Student: The target is a LuxR family transcriptional regulator from Plesiomonas shigelloides: MILQDLRDLLQKHGRMTRKDLARQLNSSEDGVDAMLQVWMRKGRVSKDEQKVCGGSCCGAAQEVYYRWLDAQGIALVVRH

The starting binder is a nanobody: QWQLVESGGGLVQAGGSLRLSCTASGFTFSLLVMGWYRQTAGNEREWVAYILINGATAYADSVKGRFTISRDNAKNTVYLQMNSLKPEDTAVYYCAAIDPDPYDSRDGLEYYWGQGTPVTVSS

The two are predicted to dock like this:
């Protein structure tokens, strides 16, 4: 189940590039963007865009990362 | 009670085309992610394509450029247009409906499956 595979990969690694996600799932980067909207809408994934070349960049490419978020709001922590 | 009713499978020669349909009932269709999977004997179901609530699409590399997923929310129907078919596309094709917001879990998805429609591509 590719939507669950995306979750499982991001939970395992915490953060992955869009390129690595697409490679591991035999999908395109556009496909990864589309499918991760499901998890982003649920508040479980965030998307980060960063320049990979600082200063005098030759072809200022953006590197896109996806990161798994800990639940906020309803996550219950048992304390003693 | 929900239903997913698939149609359009059959036998076709390599290089040919088929159009699969899946009509959903018992859902709020516009709130579902819709998709197609396929399965060959002795293997796990393989993801083929998804179409999201906002109409964005995603494809497996093996079908990209040959297959097109679309939806008609007024008809509660998802389609898979399969062009330039190859013998390796031979499988049982399953309609999938995915509820991204199941009642009991924010980390979960709920999958609903059709019964499958067989597609055979002869060489």
């Amino acid at each position: 189940m590719i939507l669950q595979d995306l979750r499982d990969l991001l939970q395992k690694h915490g953060r992955m590039t869009r390129k690595d996600l697409a490679r591991q799932l035999n999908s395109s980067e556009d496909g990864v963007d589309a499918m991760l909207q499901v998890w982003m809408r649920k508040g479980r994934v965030s998307k980060d865009e960063q320049k990979v070349c600082g200063g005098s960049c030759c072809g200022a490419a953006q590197e896109v990362y996806y990161r798994w978020l800990d639940a906020q709001g309803i996550a219950l922590v048992v304390r003693h | 009670q929900w239903q997913l009713v698939e149609s359009g499978g059959g036998l076709v020669q390599a290089g040919g085309s088929l159009r699969l349909s899946c009509t959903a009932s018992g859902f709020t269709f516009s709130l579902l992610v819709m998709g197609w999977y396929r399965q060959t004997a002795g293997n796990e179901r393989e993801w083929v394509a998804y179409i999201l609530i906002n109409g964005a699409t995603a494809y497996a590399d093996s079908v990209k450029g040959r297959f097109t997923i679309s939806r008609d929310n007024a008809k509660n129907t998802v389609y898979l247009q399969m062009n330039s078919l190859k013998p390796e596309d031979t499988a049982v094709y399953y309609c999938a409906a995915i509820d991204p917001d199941p009642y009991d879990s924010r980390d979960g998805l709920e999958y609903y499956w059709g019964q499958g429609t067989p597609v055979t591509v002869s060489s």

Where do they meet?

Tutor: On a mostly helical surface. Numbering each chain sequentially, the binder's framework and CDR2 cover target Met1, Ile2, Leu3 and Met35, and CDR2 also reaches Ala34, Gln37 and Val38. CDR3 meets target Trp39 and the basic Arg7, Lys42 and Arg44. All structures and binding effects here are computed, not measured.

Student: Suppose the first step puts Asp104Ala in the binder. Would it bind more poorly?

Tutor: Yes, far more poorly, by prediction. Asp104 has no steady target contact, yet the variant cannot be placed reliably. The contacts don't explain this; perhaps the aspartate supports CDR3's shape.

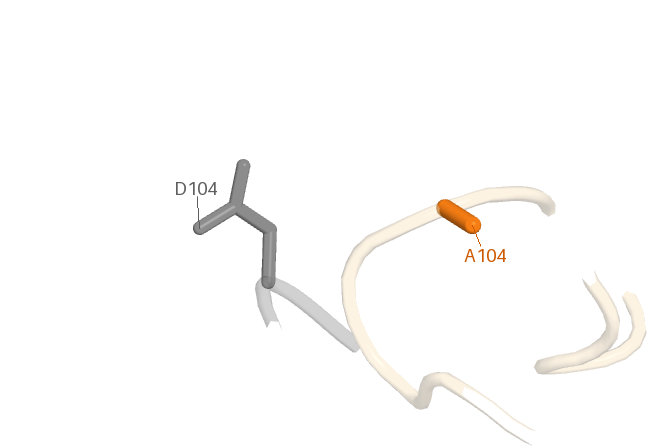
Asp104Ala laid onto the earlier pose, with the old side chain gray and the new orange; target residues, otherwise blue, are too distant to appear. These views use one predicted model apiece and draw its polar contacts as dashes; the text counts only contacts that most of the models share.

Student: Tell me if Pro100Ala with Arg106Lys compromises binding.

Tutor: Yes, predicted binding is compromised. Both original residues make backbone hydrogen bonds with target Lys42, and the variant's pose is uncertain. Losing proline may loosen the loop, but this step cannot separate the mutations.

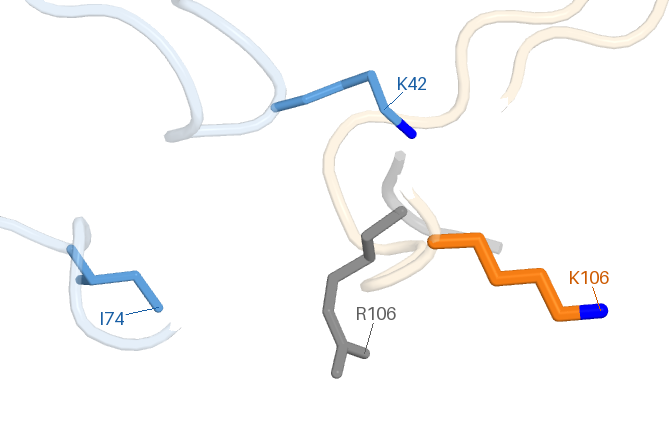
Arg106Lys with target Lys42 and Ile74.

Student: Is binding preserved with Ala58Tyr and Pro100Tyr?

Tutor: No, it's predicted to fall sharply, and no dependable pose emerges. Binder Ala58 fits against target Gly31 and Met35, where tyrosine may be too large. Replacing Pro100 could also disturb the backbone bond to target Lys42.

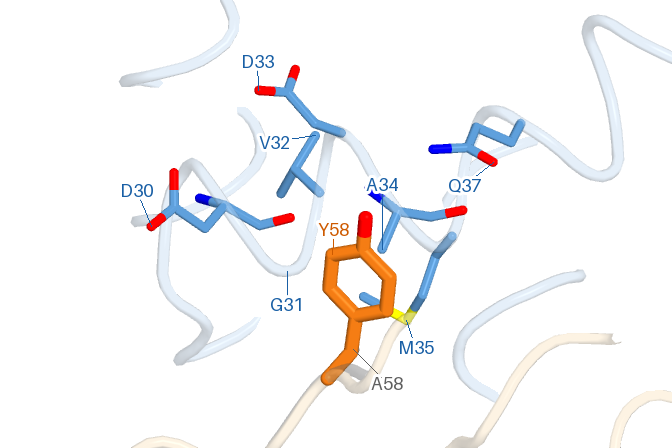
Ala58Tyr laid onto the earlier pose, near target Gly31, Ala34 and Met35.

Student: Suppose Thr57Ile were present. Would this be a poorer binder?

Tutor: No, a better one in the predictions, and it becomes the best design so far. Threonine grazes target Gly31 and Ala34, isoleucine only Ala34. Such faint contacts leave the gain unexplained.

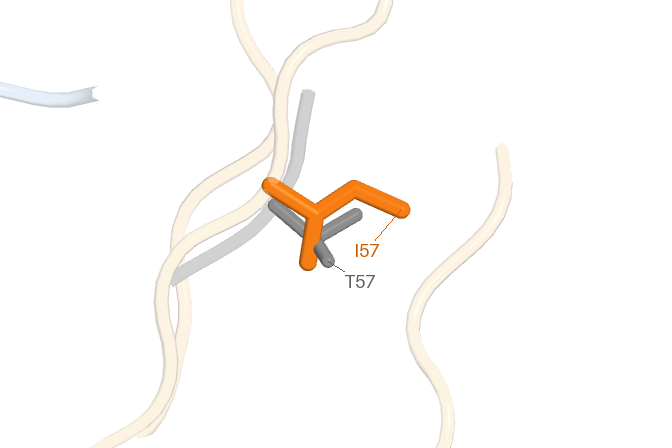
Thr57Ile, with no target residue near enough to draw.

Student: Tell me if adding Asp107Trp compromises that design.

Tutor: Yes, modelled binding suffers badly. The backbone bond to target Arg7 survives, but packing replaces the salt bridge with Arg44, and binder Tyr111 loses target Gln4. A bulky ring may fit this basic patch poorly.

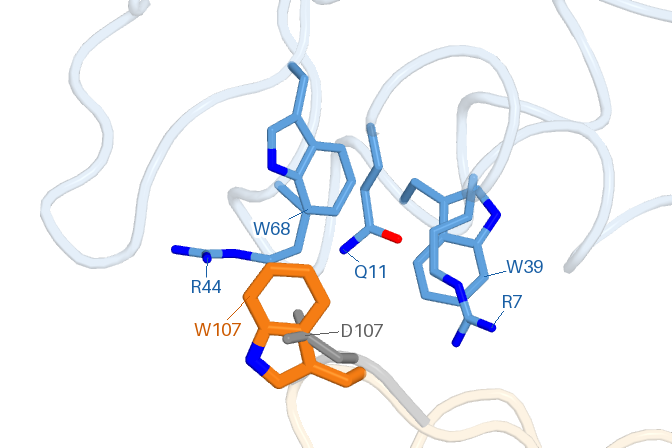
Asp107Trp among target Arg7, Trp39, Arg44 and Trp68.

Student: Is binding preserved in the Pro102Ser variant?

Tutor: Yes, essentially preserved, by prediction. Proline brushes target Lys42, whereas serine makes a backbone hydrogen bond to it. Binder Asp101 gains a salt bridge with target Arg41, but Pro100 loses its bond to Lys42, so the changes may cancel. The mutation isn't kept.

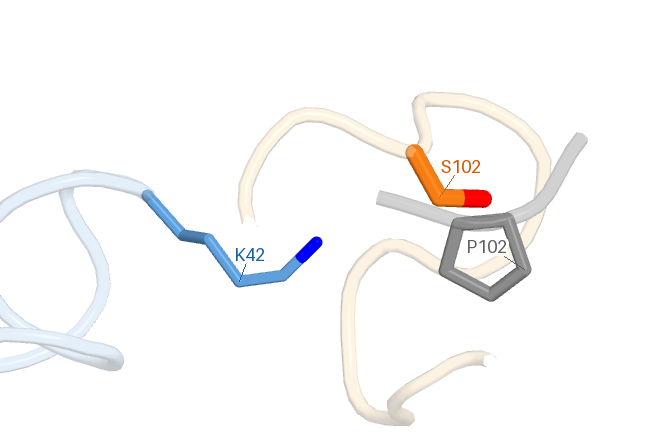
Pro102Ser beside target Lys42.

Student: Would Leu109Asp make a poorer binder?

Tutor: Yes, a far poorer one is predicted, with no trustworthy pose. Leu109 rests against target Leu3 and Trp39. Aspartate probably sacrifices that hydrophobic packing and puts a charge where shedding water is costly.

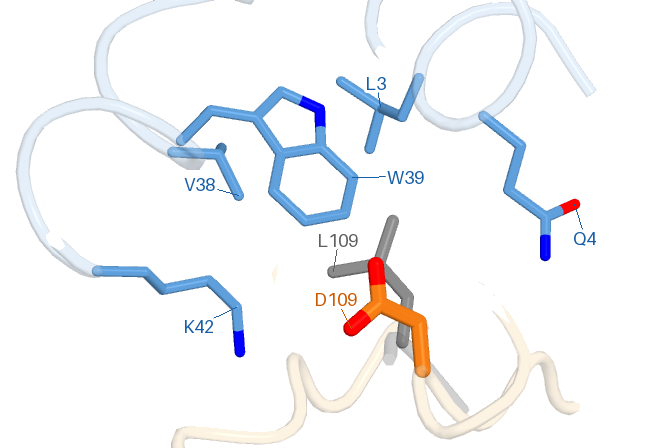
Leu109Asp laid onto the earlier pose, near target Leu3, Trp39 and Lys42.

Student: Tell me if Ile53His with Tyr111Ser compromises binding.

Tutor: Yes, severely, in the predictions. Either residue at 53 only skims target Arg41. Ser111 keeps target Met1 but loses Gln4, and binder Tyr50 loses target Leu3. Despite new contacts elsewhere, removing the ring may leave this patch poorly covered, though neither mutation is isolated.

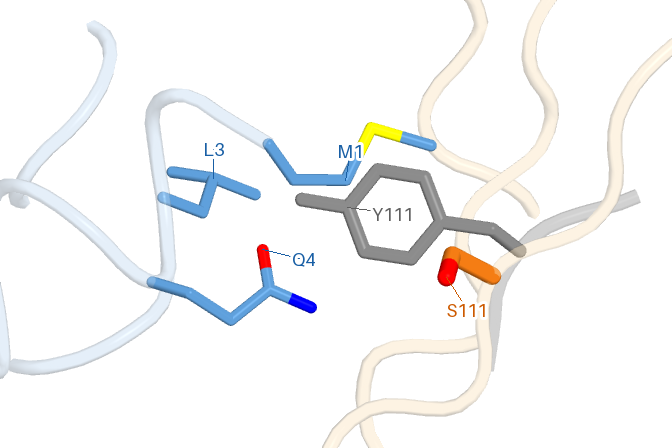
Tyr111Ser with target Met1, Leu3 and Gln4.

Student: Does the Asp101Glu variant preserve binding?

Tutor: Yes, predicted binding is essentially unchanged. Both acids just reach target Lys42, and keeping the charge while adding length seems to matter little. Asp101 stays.

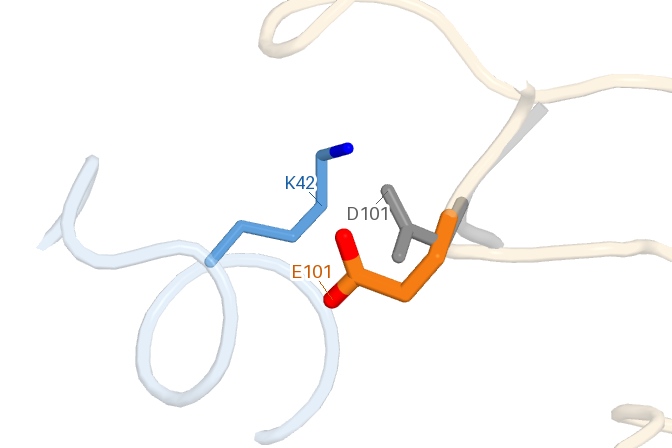
Asp101Glu beside target Lys42.

Student: Suppose Arg106Ser were present. Would binding be poorer?

Tutor: No, it's expected to be about as good. In the best design so far, Arg106 hydrogen-bonds to the backbone of target Gly43 and lies against the like-charged Arg44. Serine instead makes backbone bonds with target Lys42 and Arg44, perhaps trading packing for less repulsion. It isn't adopted.

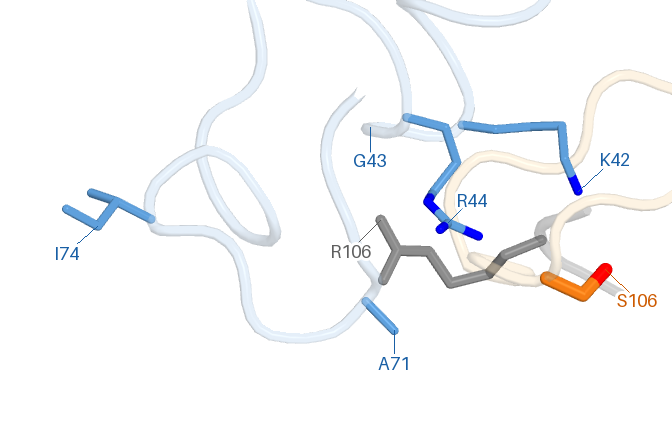
Arg106Ser near target Lys42, Gly43 and Arg44.

Student: Tell me if Arg106Pro compromises binding.

Tutor: No, modelled binding is intact, though proline isn't kept either. It makes a backbone bond with target Lys42, while binder Asp107 loses its bond to target Arg7 and its salt bridge with Arg44. That suggests the lost bridge alone doesn't explain Asp107Trp.

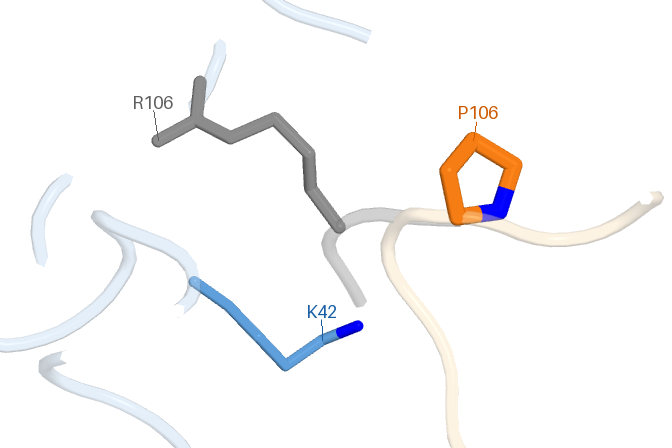
Arg106Pro beside target Lys42, with the old binder laid onto the new pose.

Student: Is binding preserved in the Leu52Ile variant?

Tutor: Preserved and improved, by prediction, so it joins Thr57Ile in the best design so far. Both isomers sit against target Ala34 and Val38, but binder Ile53 now settles onto target Arg41. Branching nearer the backbone may seat CDR2 better on the helix.

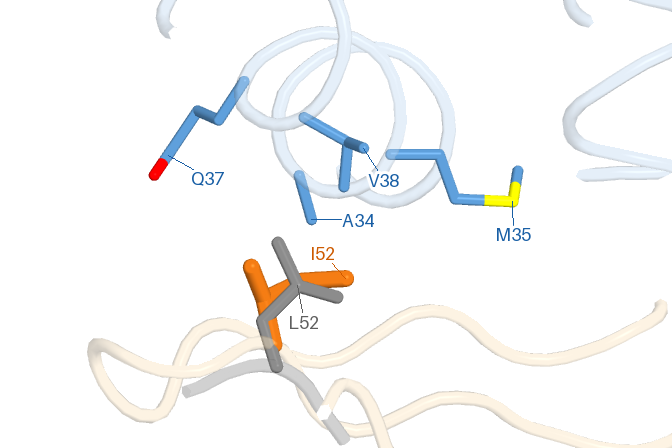
Leu52Ile facing target Ala34, Met35, Gln37 and Val38.

Student: Suppose that design carried Tyr111Leu. Would it bind more poorly?

Tutor: Yes, predicted binding is far poorer. Tyr111 lies against target Met1, and with leucine the pose becomes unreliable. Hydrophobicity alone seems insufficient; tyrosine's broad ring may be what counts.

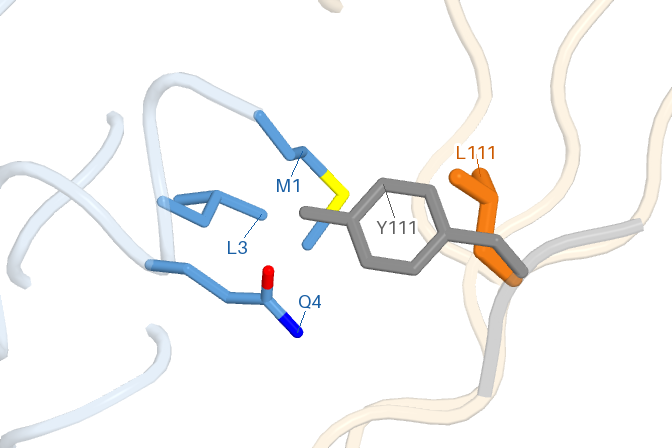
Tyr111Leu with target Met1, Leu3 and Gln4.

Student: Tell me if Ile53Tyr with Asn54Ser compromises binding.

Tutor: It doesn't; it strengthens predicted binding, and both carry forward. Tyr53 reaches target Val38 as well as Arg41, while Ser54 retains asparagine's hydrogen bond to target Gln37. Wider packing or the smaller polar neighbour could help, so the credit belongs to the pair.

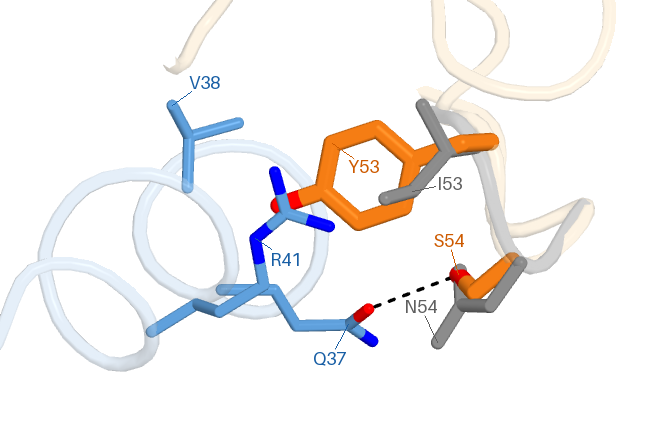
Ile53Tyr and Asn54Ser with target Gln37, Val38 and Arg41.

Student: Is binding preserved with Ile57Asn and Asp101Trp?

Tutor: No, it's computed to drop greatly. Position 57 stays in marginal contact. Asp101, which now forms a salt bridge with target Arg41, gives way to a ring lying on Arg41 and Lys42. Losing the charge pair may hurt, as may losing the favorable Ile57.

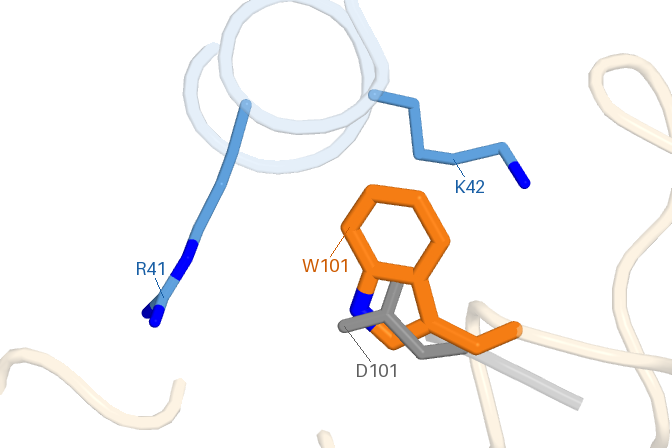
Asp101Trp beside target Arg41 and Lys42.

Student: Suppose Ala56Val and Ile98Val were present. Would the binder be poorer?

Tutor: Yes, much poorer, by prediction. Val56 touches target Gln37 as well as Ala34, and Val98 meets target Leu3 more fully. However, binder Ser54 loses its bond to Gln37, and binder Ala58 and Trp47 lose target Met35 and Ser27, respectively. Bulk at 56 might displace CDR2, but either mutation could be responsible.

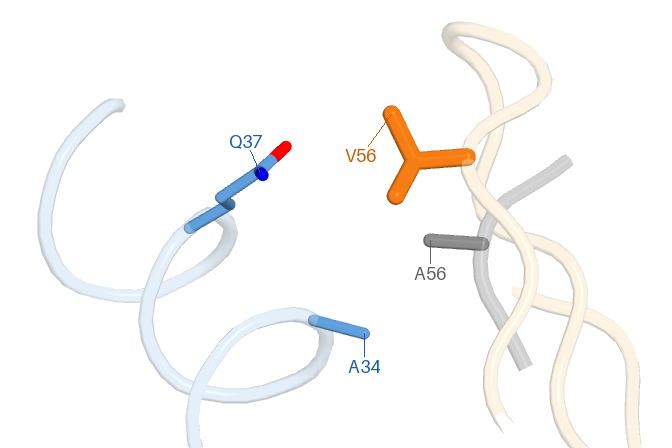
Ala56Val facing target Ala34 and Gln37.

Student: Tell me if Tyr53Asp compromises binding.

Tutor: Yes, predicted binding is weaker. Aspartate swaps packing against target Val38 and Arg41 for a salt bridge with Arg41. That bridge may not repay the cost of bringing a charge near the nonpolar valine.

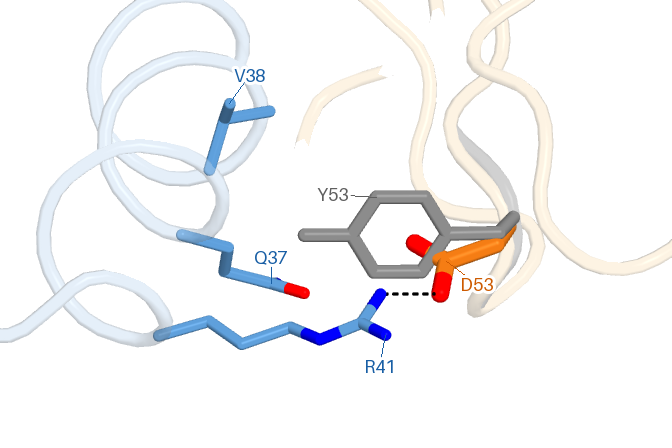
Tyr53Asp with target Gln37, Val38 and Arg41.

Student: Is binding preserved in the Tyr53Phe variant?

Tutor: Yes, essentially preserved in the predictions. Phenylalanine covers the same target Val38 and Arg41, so the hydroxyl appears dispensable. Tyr53 stays.

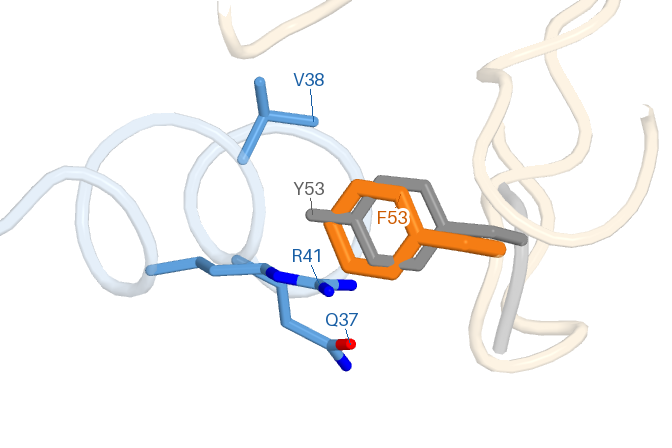
Tyr53Phe with target Gln37, Val38 and Arg41.

Student: Suppose Tyr53Pro were present. Would that be a poorer binder?

Tutor: No, it's predicted to be about as good, though it isn't kept. Proline makes no steady target contact, so the contacts don't explain this. The ring seems optional, which points to aspartate's charge as the likelier problem.

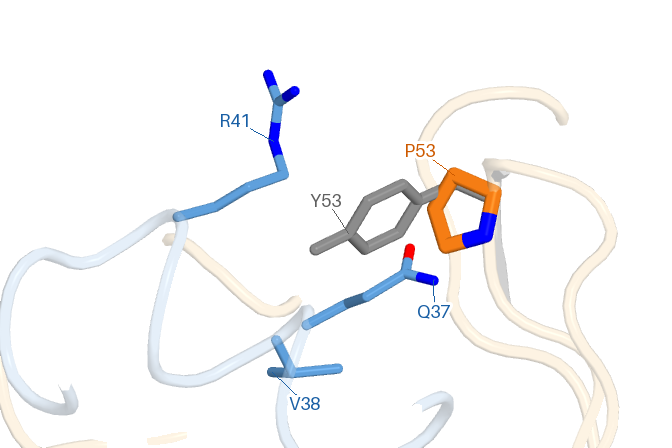
Tyr53Pro with target Gln37, Val38 and Arg41.

Student: Which design ranks best overall?

Tutor: The one carrying Leu52Ile, Ile53Tyr, Asn54Ser and Thr57Ile. It is predicted to bind far better than the start, with a confidently modelled interface.

Its sequence is: QWQLVESGGGLVQAGGSLRLSCTASGFTFSLLVMGWYRQTAGNEREWVAYIIYSGAIAYADSVKGRFTISRDNAKNTVYLQMNSLKPEDTAVYYCAAIDPDPYDSRDGLEYYWGQGTPVTVSS

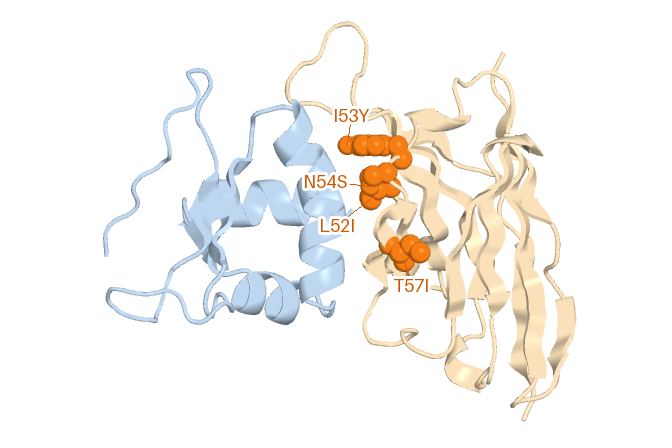
The final complex, with the target pale blue, the binder pale orange and side chains that differ from the start as orange spheres.

Student: What does this target want from a binder?

Tutor: The predictions favor hydrophobic cover for target Met1, Leu3 and Trp39, with leucine at binder position 109 and tyrosine at 111. Binder Tyr37, Trp47, Tyr50 and Trp113 extend that cover, and Asp61 and Lys64 hydrogen-bond to the target's Asn26 to Ser28 loop, though no step tests them.

In CDR2, they favor isoleucine at 52 and 57, an uncharged residue at 53 alongside a hydrogen-bonding serine at 54, and probably small residues at 56 and 58, where the evidence comes from paired mutations. In CDR3, they favor keeping Asp104, Asp107 and probably Pro100 and an acid at 101, while 102 and 106 tolerate change.

They argue against aspartate at 53 or 109, tryptophan at 107 and giving up the ring at 111. An added contact, even a salt bridge, does not by itself mean stronger predicted binding.